# Designing a minibinder for a bacterial DUF4143 domain-containing protein

The target is a bacterial DUF4143 domain-containing protein.

Target sequence: MDLPPNQSPFLWEPIKTGKSNKQQLTTEKGEWFGKAFEYFILMEILAYNSYNEVDFDINFWRTKSGLEVDFILDGGEVAIETKGSPQVHKRDLLPLNAFIEEYSPQNTIVVCNEREERVYQNIRILLWRKFLRDLWQGKIIR

Starting binder sequence: MTLKERQVYVLAFMGLKKLARKTGLNFSTKHEKDGTYVIKFKDGTVKIKTQEEAEKYGLELLQ

This is the structural model for those sequences.
Amino acid sequence: MDLPPNQSPFLWEPIKTGKSNKQQLTTEKGEWFGKAFEYFILMEILAYNSYNEVDFDINFWRTKSGLEVDFILDGGEVAIETKGSPQVHKRDLLPLNAFIEEYSPQNTIVVCNEREERVYQNIRILLWRKFLRDLWQGKIIR
Amino acid sequence: MTLKERQVYVLAFMGLKKLARKTGLNFSTKHEKDGTYVIKFKDGTVKIKTQEEAEKYGLELLQ
Repeated sequence: MDLPPNQSPFLWEPIKTGKSNKQQLTTEKGEWFGKAFEYFILMEILAYNSYNEVDFDINFWRTKSGLEVDFILDGGEVAIETKGSPQVHKRDLLPLNAFIEEYSPQNTIVVCNEREERVYQNIRILLWRKFLRDLWQGKIIR
Repeated sequence: MTLKERQVYVLAFMGLKKLARKTGLNFSTKHEKDGTYVIKFKDGTVKIKTQEEAEKYGLELLQ
């Protein structure tokens, strides 16, 4: 994937092929890694939407107090937060808990680098490879 | 949706998130089947279809 040419106000390194991208994502080197991880996941959601001709919106959720959820799909039915880290802490889940309390989504997911899948208070915490597999199998949104 | 159209969408989406953090403005977005990216604000709607349009709004929204 290539960034727009030279006149973009956002200089964005292209995400390499899947094998190289996996290695880069697992190194977890600072703020750049986090931005690339979020970009990668959003690109995959858009590809799924396009190939399967599923008609869902993608929104961003933010409160006045600064709680954020990265991706809200299909009018609030699916909430997805990305954390390109090897460990997700309870504090990282506060925005998703706030969203769940207000909107009661059908699926609430953190996409991350934890090795093993787990569930905490109706939030699925998934390794990014597992998230992508489930996405393309239609288990996340149809 | 072509690869280029997805890149335009992602640039616009991430730029709007950055602006929302700085200003507190809320927005919602939807991708239409014709490739148009619709952004709704409290007081209006913006439609973006090309990379040039997305970059223009990214620059204007970041200032």

All structures and binding outcomes here are computed predictions, and none comes from an experiment.

## 1. What does Lys17Ile/Gln51Trp do to the starting binder?

Prediction: The pair is expected to diminish binding. The mutations put hydrophobic side chains in the binder's first and second helices, respectively. Neither design settles into a reliable position on the target, so contacts cannot explain the difference. The starting binder remains the parent, the best design so far and the basis of the next variant.

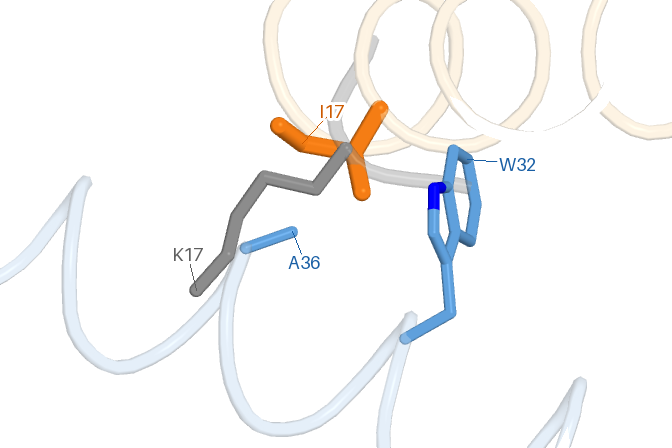
Lys17Ile near target Trp32 and Ala36, with the old binder overlaid on the new pose, the old side chain gray, the new one orange and target residues blue. Only one of the repeated predictions is pictured each time, with dashes for its possible hydrogen bonds; the text counts only contacts that most of the models share.

## 2. How does Tyr9Ile, in the first helix, affect binding?

Prediction: This mutation is predicted to boost binding greatly. The binder now adopts a well-defined pose, with Ile9 resting against Leu46 on a target helix. Isoleucine suits that nonpolar neighbor, but without a reliable earlier pose it is unclear what held the tyrosine version back. This variant becomes the parent.

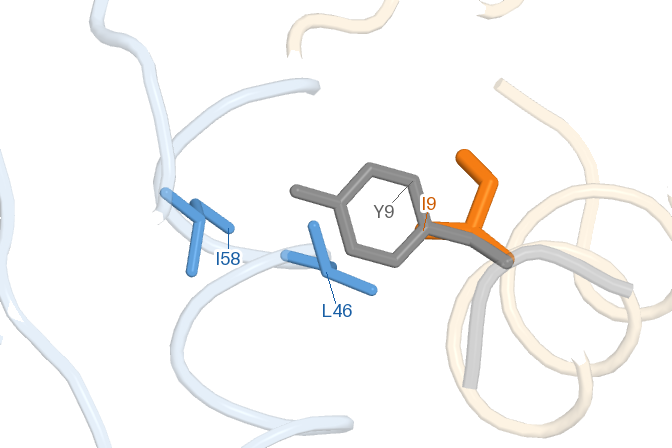
Tyr9Ile beside target Leu46 and Ile58.

## 3. What follows from Met1Leu/Leu3Arg at the binder's N-terminus?

Prediction: Modelled binding diminishes. Leu1 keeps methionine's contact and backbone hydrogen bond with target Ser50, and Arg3, like the leucine before it, only grazes target Met43. The binder shifts, and its Met14 reaches target Lys35. These contacts single out neither mutation as the cause, and both are dropped.

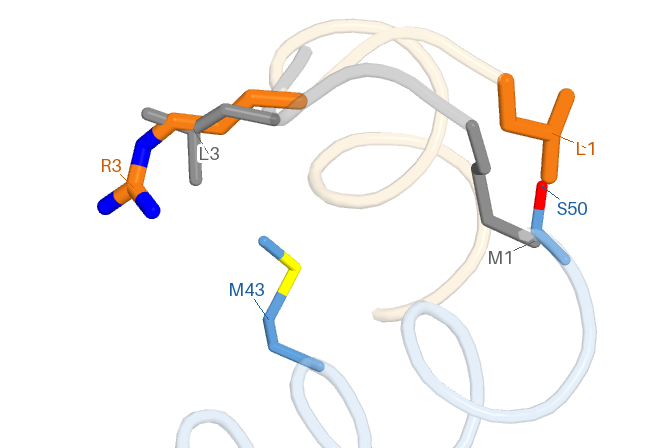
Met1Leu/Leu3Arg near target Met43 and Ser50, with the old binder overlaid on the new pose.

## 4. How does the binder fare with Gln7Arg/Thr29Met?

Prediction: Together they are predicted to diminish binding. In the first helix, Arg7 leans on target Met43 as glutamine did. In the binder's first strand, Met29 keeps the backbone pairing with target Ile58 but lacks the hydroxyl that gave threonine an extra hydrogen bond to that backbone. The lost bond may matter, though this variant cannot separate the mutations. The parent stays.

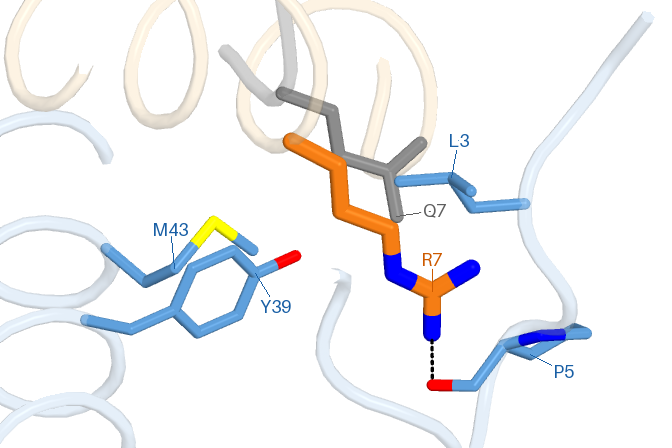
Gln7Arg with target Leu3, Pro5, Tyr39 and Met43.

## 5. What does Gln7Arg do alone?

Prediction: It too diminishes computed binding. Position 7 still touches target Met43, and binder Met14 gains a contact with target Lys35. The added positive charge finds no steady salt bridge, but the contacts give no clear reason for the decline. The parent is unchanged.

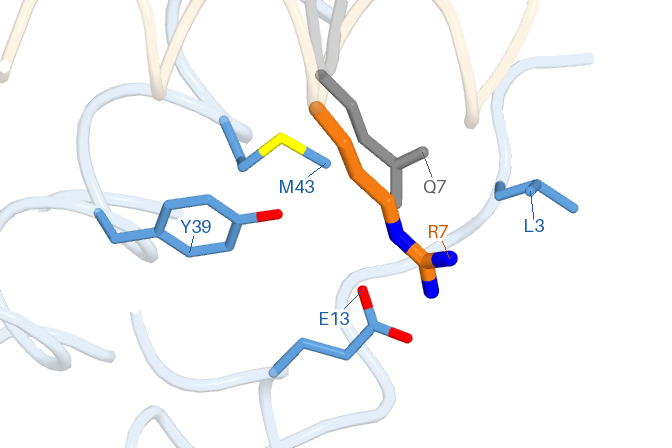
Gln7Arg with target Leu3, Glu13, Tyr39 and Met43.

## 6. What happens with Gln7Arg/Lys42Ser?

Prediction: This combination is predicted to boost binding. Arg7 again lies against target Met43, while binder position 42, in a loop, makes no lasting target contact as lysine or serine. Binder Lys30 loses touch with target Asp57.

Since Gln7Arg alone fared worse on the same parent, Lys42Ser makes the difference when Arg7 is present. Its effect is presumably indirect, perhaps through the binder's fold or overall charge. Both mutations are carried forward.

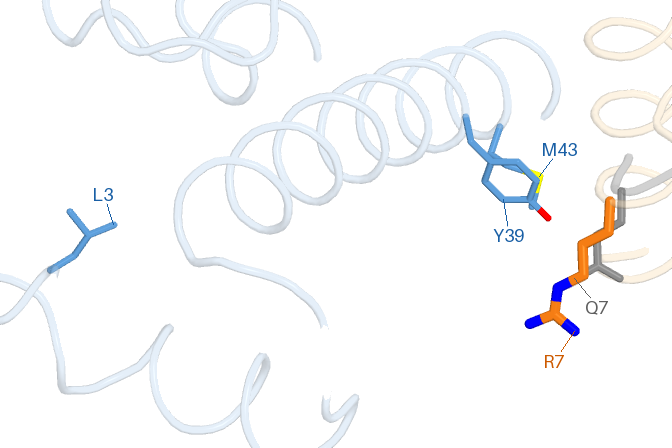
Gln7Arg with target Leu3, Tyr39 and Met43.

## 7. What is the effect of Ile9Tyr, which restores the original residue?

Prediction: The reversion boosts predicted binding. Isoleucine touched target Leu46, whereas the larger tyrosine ring reaches both Leu46 and Ile58, plausibly covering more nonpolar surface between the target's helix and strand. Binder Asn26 now meets target Trp61, and binder Lys30 returns to target Asp57. Binder Met1 and Lys17 no longer rest on target Ser50 and Asp70, respectively, and Thr29 loses its side-chain hydrogen bond.

The preference at position 9 thus appears to depend on the rest of the binder, which now carries Arg7 and Ser42. This variant is the new parent.

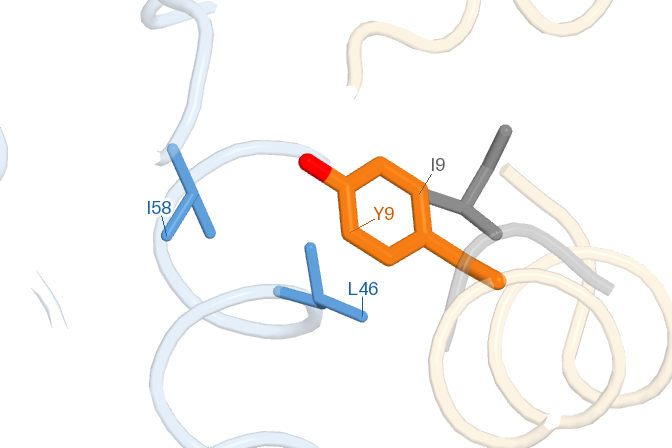
Ile9Tyr beside target Leu46 and Ile58.

## 8. Does Leu3Ala/Ser28Val change binding?

Prediction: Binding is expected to diminish sharply. Binder position 3 still just brushes target Met43. In the first strand, Ser28 lay against target Asn59, and Val28 touches Asp57 as well. Binder Arg7 parts from target Met43, and binder Asn26 from target Trp61. A nonpolar valine may suit its polar neighbors poorly, but Leu3Ala could also be responsible. Neither is kept.

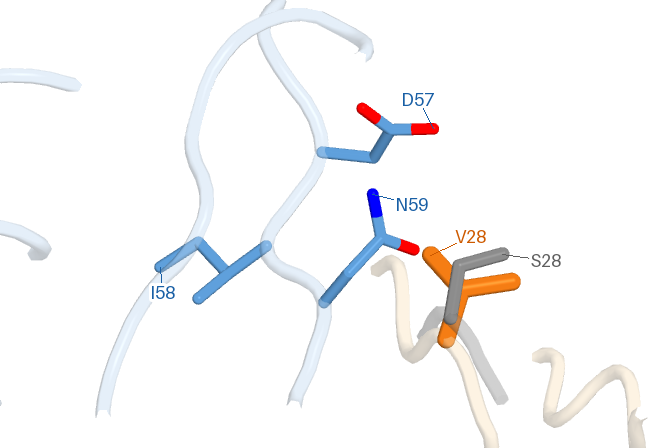
Ser28Val beside target Asp57, Ile58 and Asn59.

## 9. What comes of Thr29Arg in the first strand?

Prediction: This mutation is predicted to diminish binding severely. Threonine's backbone paired with that of target Ile58, while arginine's bonds to target Asn59 instead. The backbone pairing of binder Phe27 with target Phe60 also goes, as does the salt bridge from binder Lys30 to target Asp55, although binder Met14 picks up target Lys35. The long, charged side chain seems to disturb the alignment of the paired strands. The parent keeps Thr29.

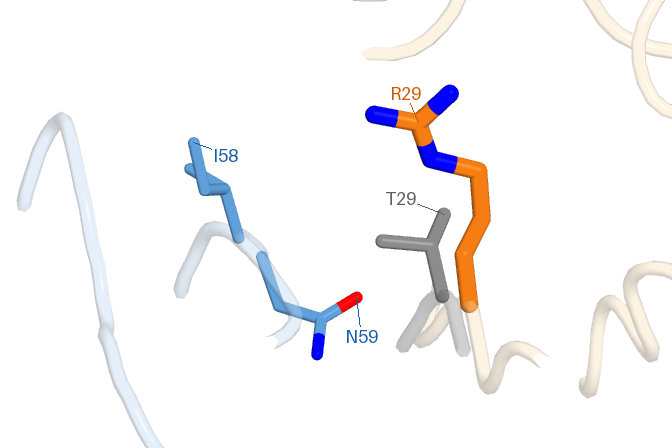
Thr29Arg near target Ile58 and Asn59, with the old binder overlaid on the new pose.

## 10. How does Arg6Glu/Ser28Asp fare?

Prediction: Computed binding diminishes steeply, and the binder no longer has a reliable pose. In the parent, first-helix Arg6 lies across target Met43, Leu46 and Ala47, and Ser28 touches target Asn59. Glutamate may cover that nonpolar patch less well than arginine's long side chain, and aspartate may be repelled by nearby target Asp57. Either could account for the result, and both are discarded.

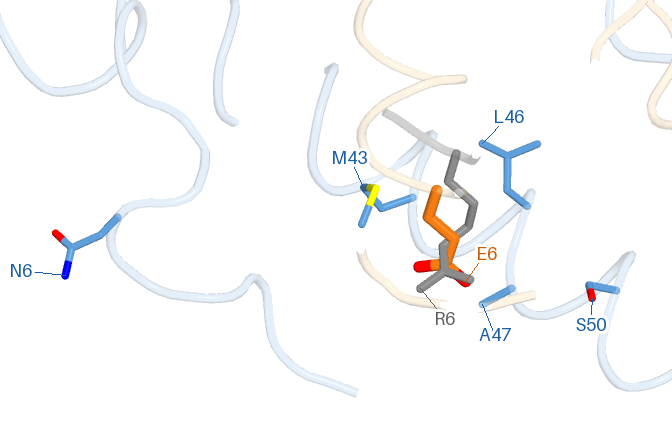
Arg6Glu with target Asn6, Met43, Leu46, Ala47 and Ser50.

## 11. What does Arg21Leu do in the first helix?

Prediction: The swap is expected to diminish binding. Arg21 forms a salt bridge with target Glu68 and rests against target Arg62, despite sharing its charge. Leucine removes that possible repulsion but keeps only a contact with Glu68. The salt bridge and longer reach apparently outweigh the cost of the like charges, and Arg21 stays.

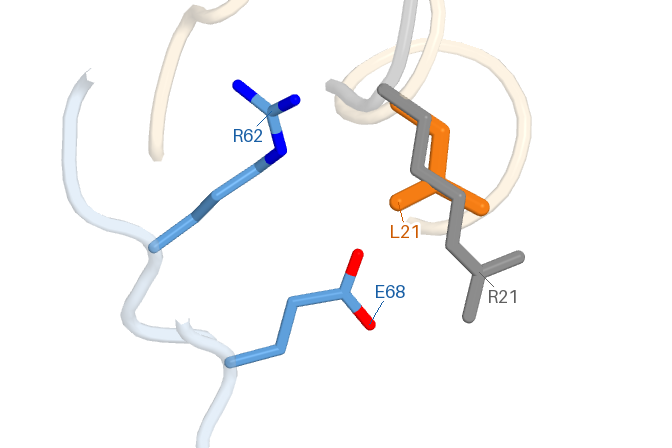
Arg21Leu beside target Arg62 and Glu68.

## 12. What is the result of Phe27Tyr in the first strand?

Prediction: Modelled binding diminishes. Both residues lie against target Phe60 and pair with its backbone, so the contacts leave the decline unexplained. The added hydroxyl may be costly to bury, since it gains no hydrogen bond to the target. The parent retains Phe27.

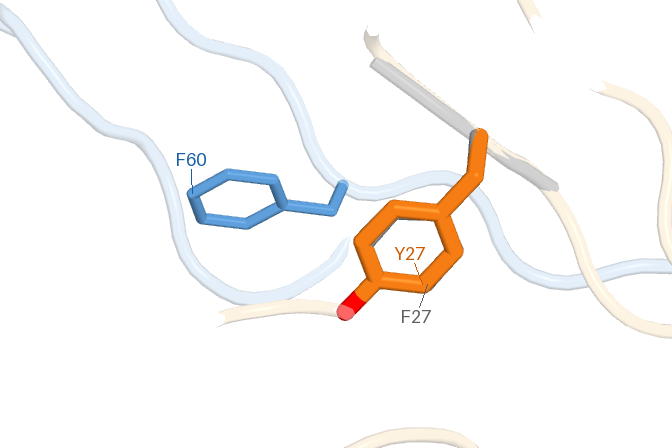
Phe27Tyr beside target Phe60.

## 13. How does Leu11Ala/Thr29Met affect the complex?

Prediction: The pair is predicted to boost binding. Position 11, in the first helix, has no persistent target contact before or after, and Met29 preserves the backbone pairing with target Ile58. The gains lie elsewhere: binder Met14 meets target Phe71, binder Ser28 hydrogen-bonds to target Asp57, and binder Lys30 settles against target Asp55.

This suggests a closer fit along both helix and strand. Neither mutation is tested alone, so the credit belongs to the pair, and both pass into the new parent.

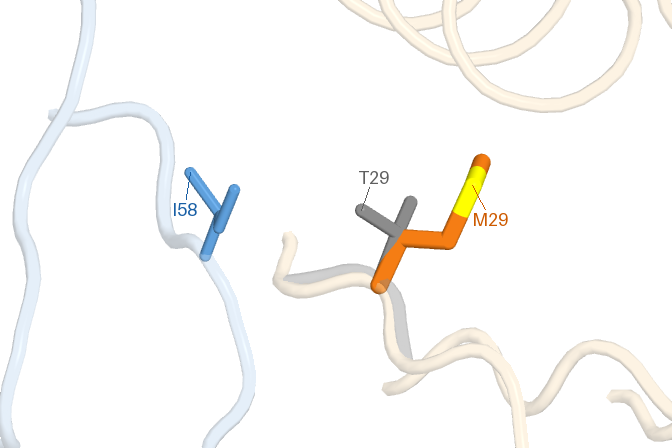
Thr29Met beside target Ile58.

## 14. What happens with Phe13Trp in the first helix?

Prediction: Binding is expected to stay about the same. Tryptophan occupies phenylalanine's site among target Leu42, Ile58, Asn59, Phe60 and Phe71. Around it, binder Tyr9 trades target Ile58 for Leu42, binder Met14 trades target Phe71 for Tyr39, and binder Lys17 comes to rest on target Glu38. The site seems to accept the larger ring through rearrangements that roughly cancel. The parent stands.

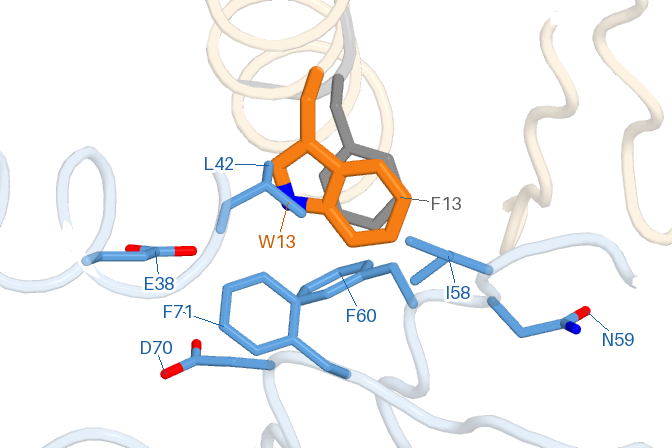
Phe13Trp among target Glu38, Leu42, Ile58, Asn59, Phe60, Asp70 and Phe71.

## 15. What does Phe13Tyr do at the same site?

Prediction: Computed binding is essentially unchanged. The ring keeps its contacts with target Leu42, Ile58, Phe60 and Phe71, while the hydroxyl adds hydrogen bonds to the target backbone at Asn59, Phe60 and Asp70. These may only repay the cost of taking the hydroxyl out of water. Phe13 is retained.

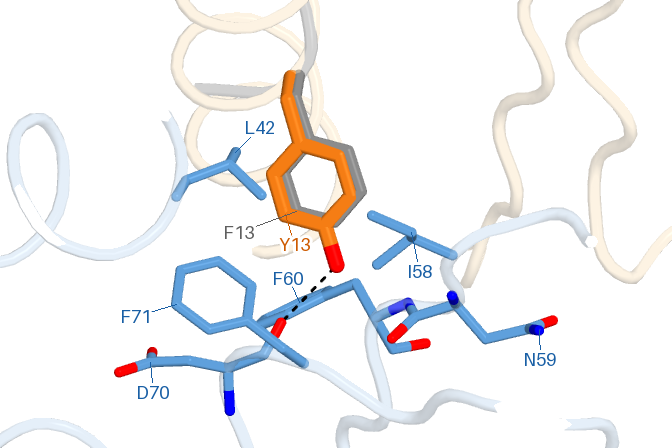
Phe13Tyr among target Leu42, Ile58, Asn59, Phe60, Asp70 and Phe71.

## 16. How does Met29Tyr in the first strand affect binding?

Prediction: It is predicted to diminish binding greatly. Methionine's backbone pairing with target Ile58 gives way to a glancing contact. Binder Ser28 loses its hydrogen bond to target Asp57, binder Lys30 no longer rests on target Asp55, and binder Glu32 moves away from that same aspartate. The bulky ring probably pries this stretch of strand off the target, at a cost greater than any relief of charge repulsion. Met29 stays.

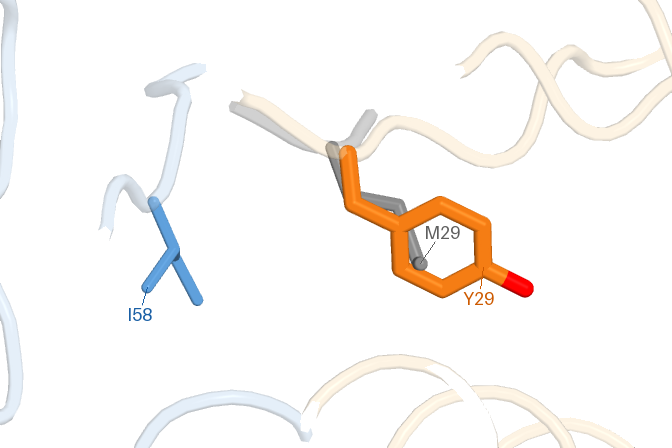
Met29Tyr beside target Ile58.

## Which design comes out best?

Variant 13 is the best overall, with a confidently modelled interface and a large predicted boost in binding over the start. It carries Gln7Arg/Leu11Ala/Thr29Met/Lys42Ser, with position 9 back at tyrosine.

Final binder sequence: MTLKERRVYVAAFMGLKKLARKTGLNFSMKHEKDGTYVIKFSDGTVKIKTQEEAEKYGLELLQ

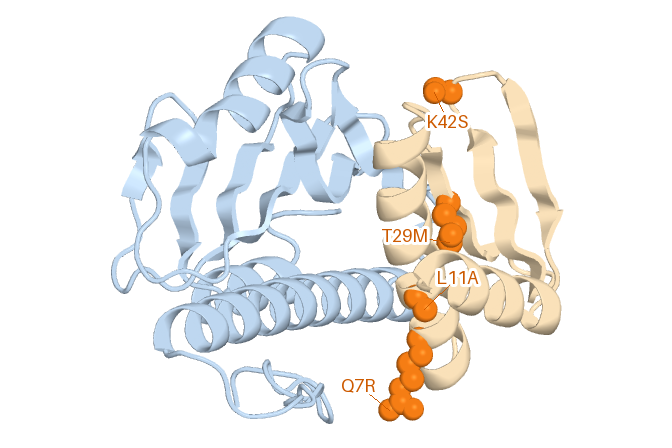
The final complex, with the target pale blue, the binder pale orange and side chains that differ from the start shown as orange spheres.

## What does this target want from a binder?

The predictions favor a helix that covers the target's nonpolar surface. Binder Arg6, Arg7, Tyr9, Val10 and Met14 together cover target Tyr39, Leu42, Met43, Leu46, Ala47, Ile58 and Phe71. An aromatic ring at binder position 13 fills the central site, where phenylalanine, tyrosine and tryptophan perform similarly. Farther along, positive side chains suit the target's acidic residues: binder Lys17 pairs with Glu38 and Asp70, and binder Arg21 with Glu68.

They also favor a binder strand paired with the target backbone at Ile58 and Phe60. Phenylalanine is preferred to tyrosine at binder position 27, and threonine or methionine preserves the pairing at 29. Binder Ser28 and Lys30 supply polar partners for target Asp57 and Asp55.

The clearest substitutions to avoid are arginine or tyrosine at binder position 29, followed by leucine at 21. Glutamate at 6 and valine or aspartate at 28 are suspect, though each is tested only alongside another mutation. Finally, binder positions off the interface deserve attention, since Ser42 and Ala11 both arrive in variants with better predicted binding without making steady target contacts.